The starting design is a 122-residue nanobody directed at a zinc-ribbon 15 domain-containing protein from Rhizobiaceae.

Target sequence: MKHRRSIDLVASHEEVATDRETLATLPQWYVLHARCPACQHETRIDRRMLAYRYGKDISLARIGPRLKCIGCGNRTGNQLLLGRLPRD

Starting design: QVQLQESGGGLVQAGGSLRLSCTTSGFTSSIKVLSWFRQAPGEEREFVGAIFVSNGRAYYADSVKGRFTISRDNAKNTFYLQMNSLKTEDTAVYYCAATLGEFTLGDEYDYWGQGTQVTVSS

Modelled complex:
Amino acid sequence: MKHRRSIDLVASHEEVATDRETLATLPQWYVLHARCPACQHETRIDRRMLAYRYGKDISLARIGPRLKCIGCGNRTGNQLLLGRLPRD
Amino acid sequence: QVQLQESGGGLVQAGGSLRLSCTTSGFTSSIKVLSWFRQAPGEEREFVGAIFVSNGRAYYADSVKGRFTISRDNAKNTFYLQMNSLKTEDTAVYYCAATLGEFTLGDEYDYWGQGTQVTVSS
């Protein structure tokens, strides 16, 4: 293990029902990440900032396809990923 | 609540170099991406390049790759656009911009500078 605590990331649609799950309903032990396949940038996304900016009732299914990587400008194939925070 | 101020624009001959600066102030710890754009009169604003604050990686439009370099001062209030091998088509008003996210659901940038003129003469 290269980090003292790592979080495995999975595609959001493999973990939850993204058409029904929203920023408001997604369990709090999940963290959101986004990954750009074009520039390989990956980062944690602040759930509270997303909810503030775009509304808490937006479904995950509406977030993923709309992602744009600001650094390289890529608008396609960006991934919305979920990590589960460690229990404790 | 973030303010951006460009400087370093001017007149330069083709083949020359120029360095632009963008100084940030206000809630700068929230900035995630710093970007450069340019706009010639009557044209749409064009992406030039960006740098991710988290890892220092920079990305460039194809029209400037290999000629332009973005960097940050580790004191964190200024980032730069080093422009080399300038061409007349690089003539534009250059804007710096900042966003509070590395990914967005649209084309919004949160904060913009006032712009600095770069003129490349032949």
């Amino acid at each position: 293990m290269k980090h003292r605590r790592s979080i495995d990331l999975v595609a959001s649609h493999e973990e939850v029902a993204t058409d029904r799950e929203t920023l408001a309903t997604l369990p709090q032990w999940y963290v959101l990440h986004a990954r750009c396949p074009a520039c390989q940038h990956e980062t944690r996304i602040d759930r509270r900032m997303l909810a503030y900016r775009y509304g808490k009732d937006i479904s995950l299914a509406r977030i993923g396809p709309r992602l744009k990587c600001i650094g390289c400008g890529n608008r396609t194939g960006n991934q919305l990923l979920l990590g589960r925070l460690p229990r404790d | 609540q973030v303010q951006l101020q460009e400087s370093g624009g001017g007149l330069v001959q083709a083949g020359g170099s120029l360095r632009l600066s963008c100084t940030t102030s206000g809630f700068t710890s929230s900035i995630k991406v710093l970007s450069w754009f340019r706009q010639a009169p009557g044209e749409e604003r064009e992406f030039v390049g960006a740098i991710f604050v988290s890892n220092g990686r920079a990305y460039y439009a194809d029209s400037v790759k290999g000629r332009f370099t973005i960097s940050r001062d580790n004191a964190k209030n200024t980032f730069y656009l080093q422009m080399n091998s300038l061409k007349t088509e690089d003539t534009a008003v250059y804007y710096c911009a900042a966003t509070l996210g590395e990914f967005t659901l649209g084309d919004e940038y949160d904060y913009w500078g006032q712009g600095t003129q770069v003129t490349v003469s032949s």

All structures and binding outcomes here are computational predictions, and none has been tested by experiment. Residues are numbered sequentially along each chain, not by an antibody scheme.

The binder's CDR3 loop supplies most of the interface. Its Glu102 and Thr104 pair, backbone to backbone, with target Ile70 and Lys68, while its Phe103 and Leu105 lay hydrophobic side chains against the target. Further along, binder Asp107 forms salt bridges with target Lys68 and Arg75, Glu108 hydrogen-bonds to target Tyr54, and Asp110 pairs with target Arg53. From CDR2, Ala50, Phe52 and Tyr59 cover the target surface around Cys39, His41 and Gly71, and Val33 of CDR1 rests against target Ile70.

The first mutant, G106N in CDR3, has much lower predicted affinity than the starting design. Binder Gly106 only grazes target Arg66 and Lys68, and with asparagine the complex cannot be modelled reliably. Glycine may allow a backbone shape or a close approach that a side chain hinders. The starting design remains the parent, the design on which further substitutions are made.

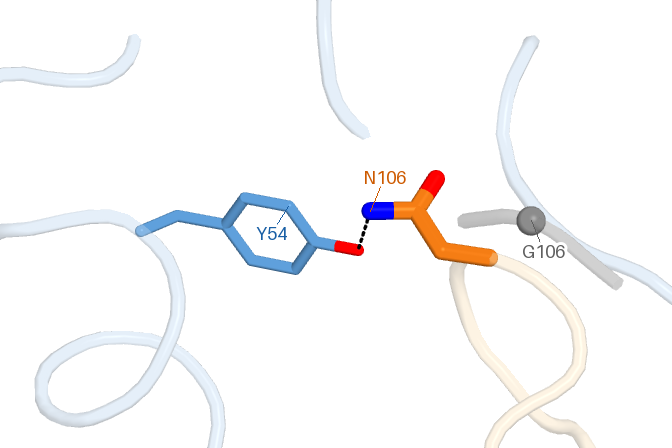
G106N is shown near target Tyr54, with the old side chain gray, the new one orange and the target blue. Each close-up shows one of several predicted models, with close polar atoms joined by dashes; the text goes by what most predictions agree on, which may be fewer bonds.

Combining S54N in CDR2 with L105M in CDR3 has a negative predicted effect. Binder Ser54 hardly reaches target His41, whereas Leu105 nestles among target Tyr54, Ile63, Arg66 and Leu67. Flexible methionine may fill that site less well than branched leucine, but the mutant's placement is uncertain and the effects cannot be separated. Neither substitution is kept.

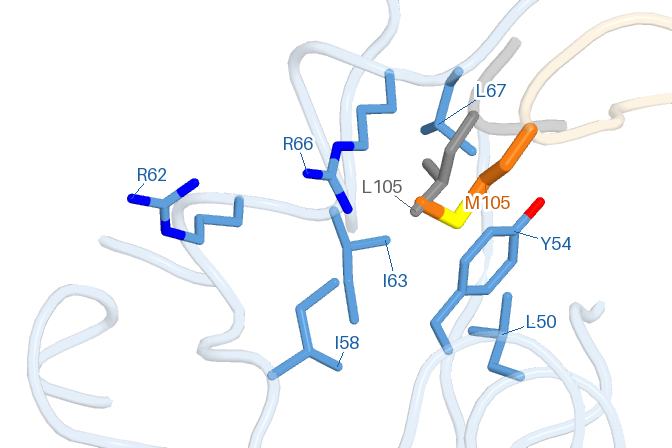
L105M is shown among target residues including Tyr54, Ile63, Arg66 and Leu67.

With L100Y in CDR3, predicted affinity is lower, and the parent stands. Binder Leu100 has no consistent contact with the target, and the tyrosine mutant yields no dependable bound structure, so contacts do not explain the loss.

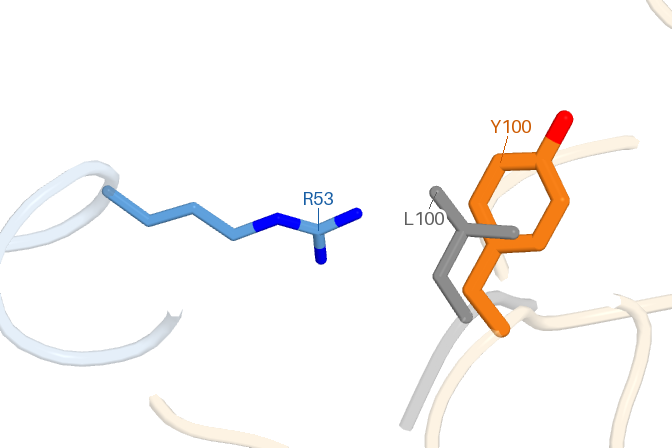
L100Y is shown beside target Arg53.

T104S, in the middle of CDR3, has a positive predicted effect, and this mutant becomes the parent. Serine retains threonine's backbone hydrogen bond to target Lys68 and its contact with target Ile70. The contacts therefore offer no clear cause, though shedding threonine's methyl branch may let the loop settle more comfortably.

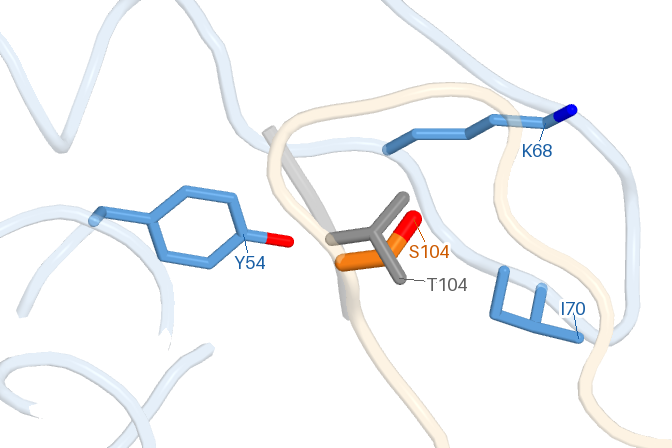
T104S is shown with target Tyr54, Lys68 and Ile70.

The CDR3 pair G101R and S104G gives much lower predicted affinity than this new parent and is dropped. Binder Gly101 only brushes target Ile70, which Ser104 lies against, and the mutant cannot be placed with confidence. Arginine might be repelled by target Arg53, or glycine at 104 might loosen the paired backbone; either or both could be responsible.

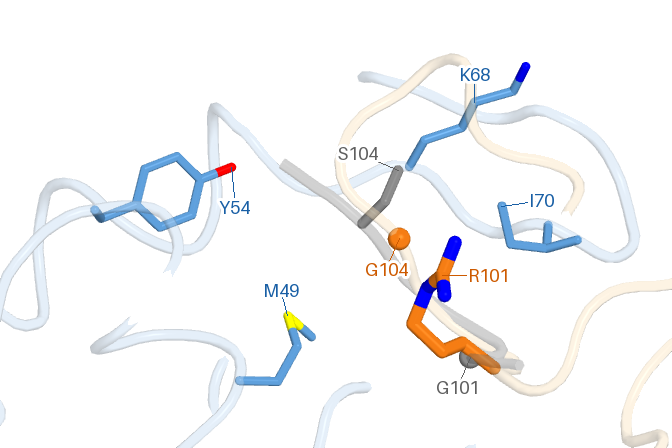
G101R and S104G are shown with target Met49, Tyr54, Lys68 and Ile70.

For A50T in CDR2, the predicted effect is strongly negative. Binder Ala50 sits against target Gly71, where the absence of a side chain lets the proteins come close. No trustworthy complex emerges for threonine, but a plausible reading is that its branched side chain lacks room. Alanine stays.

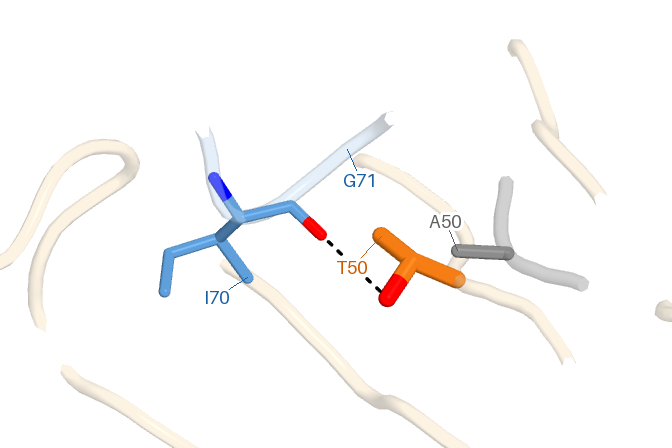
A50T is shown next to target Ile70 and Gly71.

S30I in CDR1 and G56D in CDR2 together give higher predicted affinity, and both pass into the parent. Neither position makes a lasting contact with the target before or after. The contacts leave the gain unexplained, and it cannot be assigned to either substitution alone.

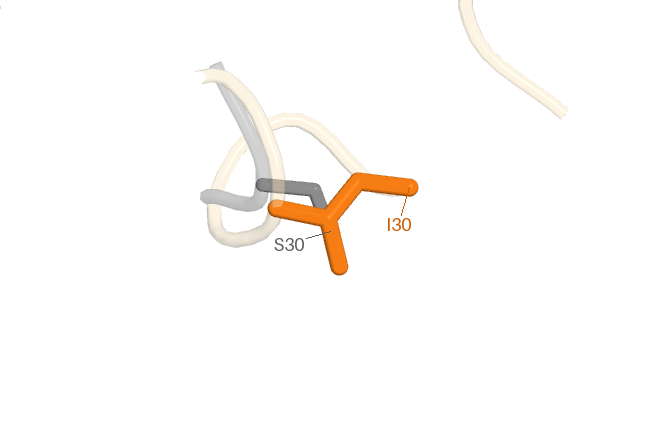
S30I is shown with no target residue near enough to draw.

Predicted affinity is higher with G101I in CDR3, which is also kept. Where glycine only skims target Ile70, isoleucine leans against target Arg53, although binder Phe103 loses a contact with target Ile45. The hydrocarbon stem of arginine can partner a nonpolar side chain, and this added packing may account for the gain.

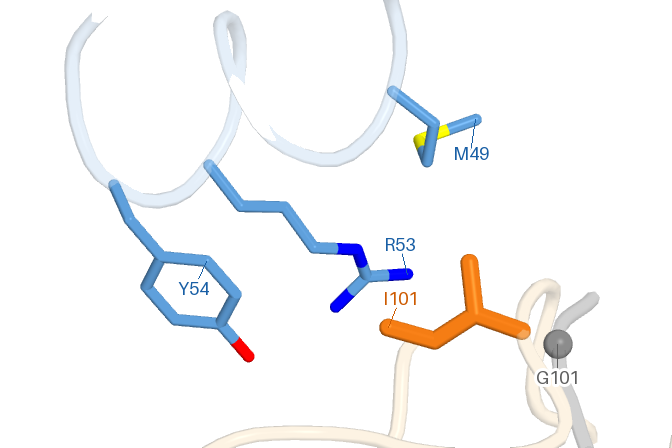
G101I is shown with target Met49, Arg53 and Tyr54.

A mutant carrying L100K and D110W, both in CDR3, shows a large negative predicted effect and is set aside. Lysine loses the faint contact that Leu100 now has with target Arg53, and tryptophan trades Asp110's salt bridge to that arginine for contact with target Ile70. The loop's other contacts shift too: Ile101 leaves target Arg53, Thr99 leaves target Ile70, and Glu108 meets that isoleucine while taking over Asp107's salt bridge to target Lys68. Losing the hold on target Arg53 is a likely cost, though neither substitution is tested alone.

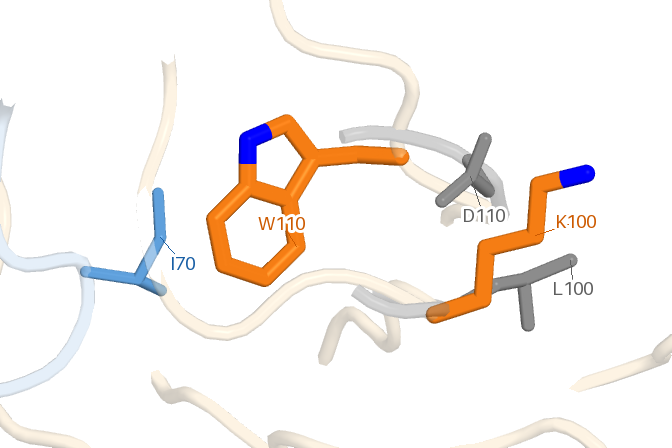
L100K and D110W are shown with target Ile70, the old binder overlaid on the new pose.

F103L in CDR3 leaves predicted affinity much lower, so phenylalanine is retained. Its ring fits among target Ala34, Arg35, Cys36, Thr43, Cys69 and Asn78, while the leucine mutant finds no well-defined position on the target. Hydrophobicity alone seems insufficient here, perhaps because leucine cannot match the ring's broad, flat surface.

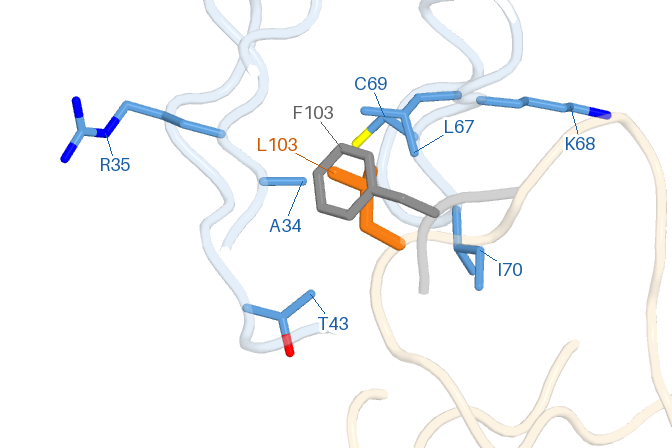
F103L is shown among target residues including Ala34, Arg35, Thr43 and Cys69.

The predicted effect of E108D in CDR3 is about neutral, and the parent keeps glutamate. The shorter aspartate still hydrogen-bonds to target Tyr54 but no longer rests against it as Glu108 does. That packing appears to add little while the polar contact survives.

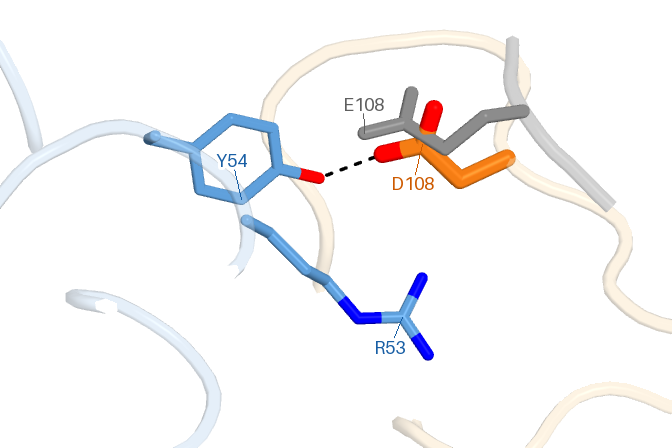
E108D is shown with target Arg53 and Tyr54.

R57G in CDR2 with L100T in CDR3 results in lower predicted affinity, and neither is adopted. Glycine gives up Arg57's marginal contact with target Cys39, while threonine turns a glancing contact with target Arg53 into a hydrogen bond. Binder Tyr109 gains contact with target Ile70, but Tyr59 parts from target Cys72. Looser CDR2 packing may outweigh the new bond, or leucine may simply suit position 100 better; the pair cannot distinguish these.

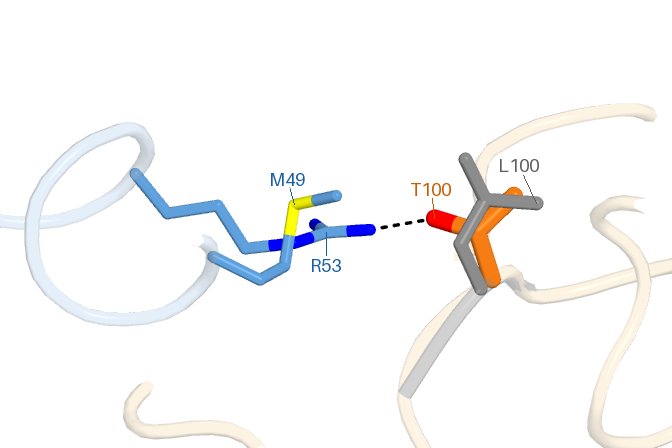
L100T is shown near target Met49 and Arg53.

S104W in CDR3 has a strongly negative predicted effect and is discarded. Binder Ser104 lies against target Ile70 with its backbone bonded to target Lys68, and with tryptophan no convincing bound arrangement appears. The bulky indole probably crowds a site where even threonine is less favored than serine.

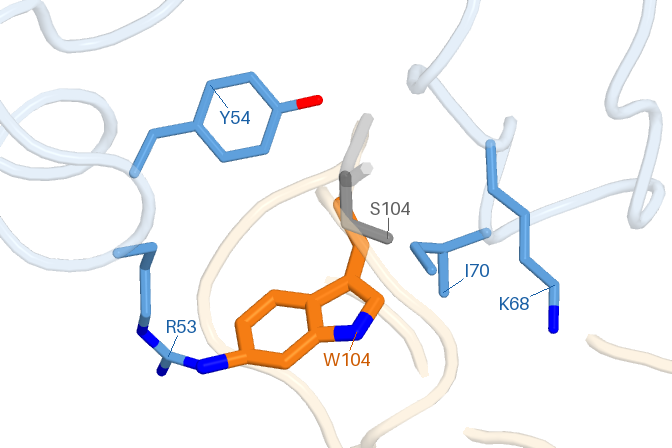
S104W is shown with target Arg53, Tyr54, Lys68 and Ile70.

At the same position, S104L gives much lower predicted affinity, leaving the parent unchanged. Leucine preserves the backbone bond to target Lys68 and the contact with target Ile70, and also reaches target Arg53. Binder Phe103 and Tyr109 pick up contacts with target Ile45 and Ile70, respectively. These additions do not explain the loss, which may reflect the strain of accommodating a larger side chain.

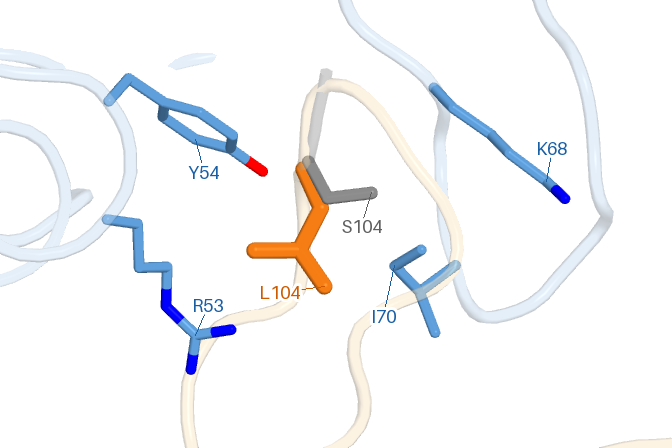
S104L is shown with target Arg53, Tyr54, Lys68 and Ile70.

With E102F in CDR3, the predicted effect is large and negative, so glutamate stays. Besides its backbone bond to target Ile70, binder Glu102 lies along target His41 and Thr43 and hydrogen-bonds to both. The mutant's binding geometry is unresolved, but a phenyl ring cannot replace those side-chain bonds, which likely contributes to the drop.

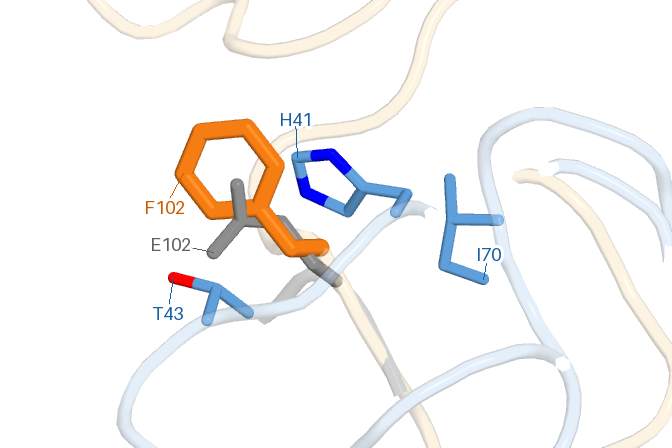
E102F is shown with target His41, Thr43 and Ile70.

The CDR3 mutant S104E has lower predicted affinity than the parent and is not kept. Glutamate retains serine's contacts, lies against target Arg53 in a salt bridge, and hydrogen-bonds to target Tyr54. Meanwhile, binder Ile101 loses target Arg53, Leu105 loses target Leu67, and Glu108 loses its bond to target Tyr54, though Tyr109 gains target Ile70. Glutamate seems to compete with its neighbors for partners, with its new polar bonds perhaps making it less costly than leucine or tryptophan.

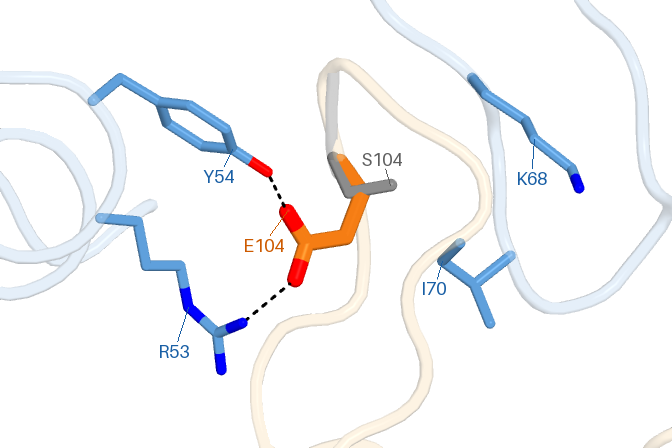
S104E is shown with target Arg53, Tyr54, Lys68 and Ile70.

The best design overall carries S30I, G56D, G101I and T104S. Its interface is confidently modelled, and its predicted affinity is much higher than that of the starting design.

Final design: QVQLQESGGGLVQAGGSLRLSCTTSGFTSIIKVLSWFRQAPGEEREFVGAIFVSNDRAYYADSVKGRFTISRDNAKNTFYLQMNSLKTEDTAVYYCAATLIEFSLGDEYDYWGQGTQVTVSS

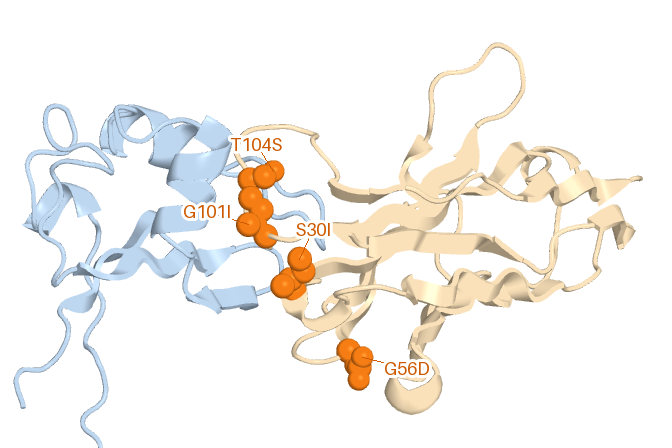
The whole final complex is shown with the target pale blue, the binder pale orange and the side chains that differ from the start as orange spheres.

Against this target, the predictions favor a CDR3 whose backbone pairs with target Lys68 and Ile70. Along that loop they prefer isoleucine at 101 against target Arg53, a hydrogen-bonding glutamate at 102, an aromatic ring at 103, a small serine at 104 and glycine at 106. Binder Leu105 and the salt bridges of Asp107 and Asp110 look worth preserving, though no mutant isolates them, while position 108 accepts either acidic residue opposite target Tyr54. In CDR2, a small alanine at 50 is favored against target Gly71. Binder Ile30 and Asp56 are supported only as a pair, and no mutant replacing Leu100 improves on its parent.

The predictions argue against added bulk at binder positions 50, 104 and 106, and against removing the carboxylate at 102 or the ring at 103. They also caution against chasing extra contacts, since larger residues at 104 can touch more of the target and still lower predicted affinity.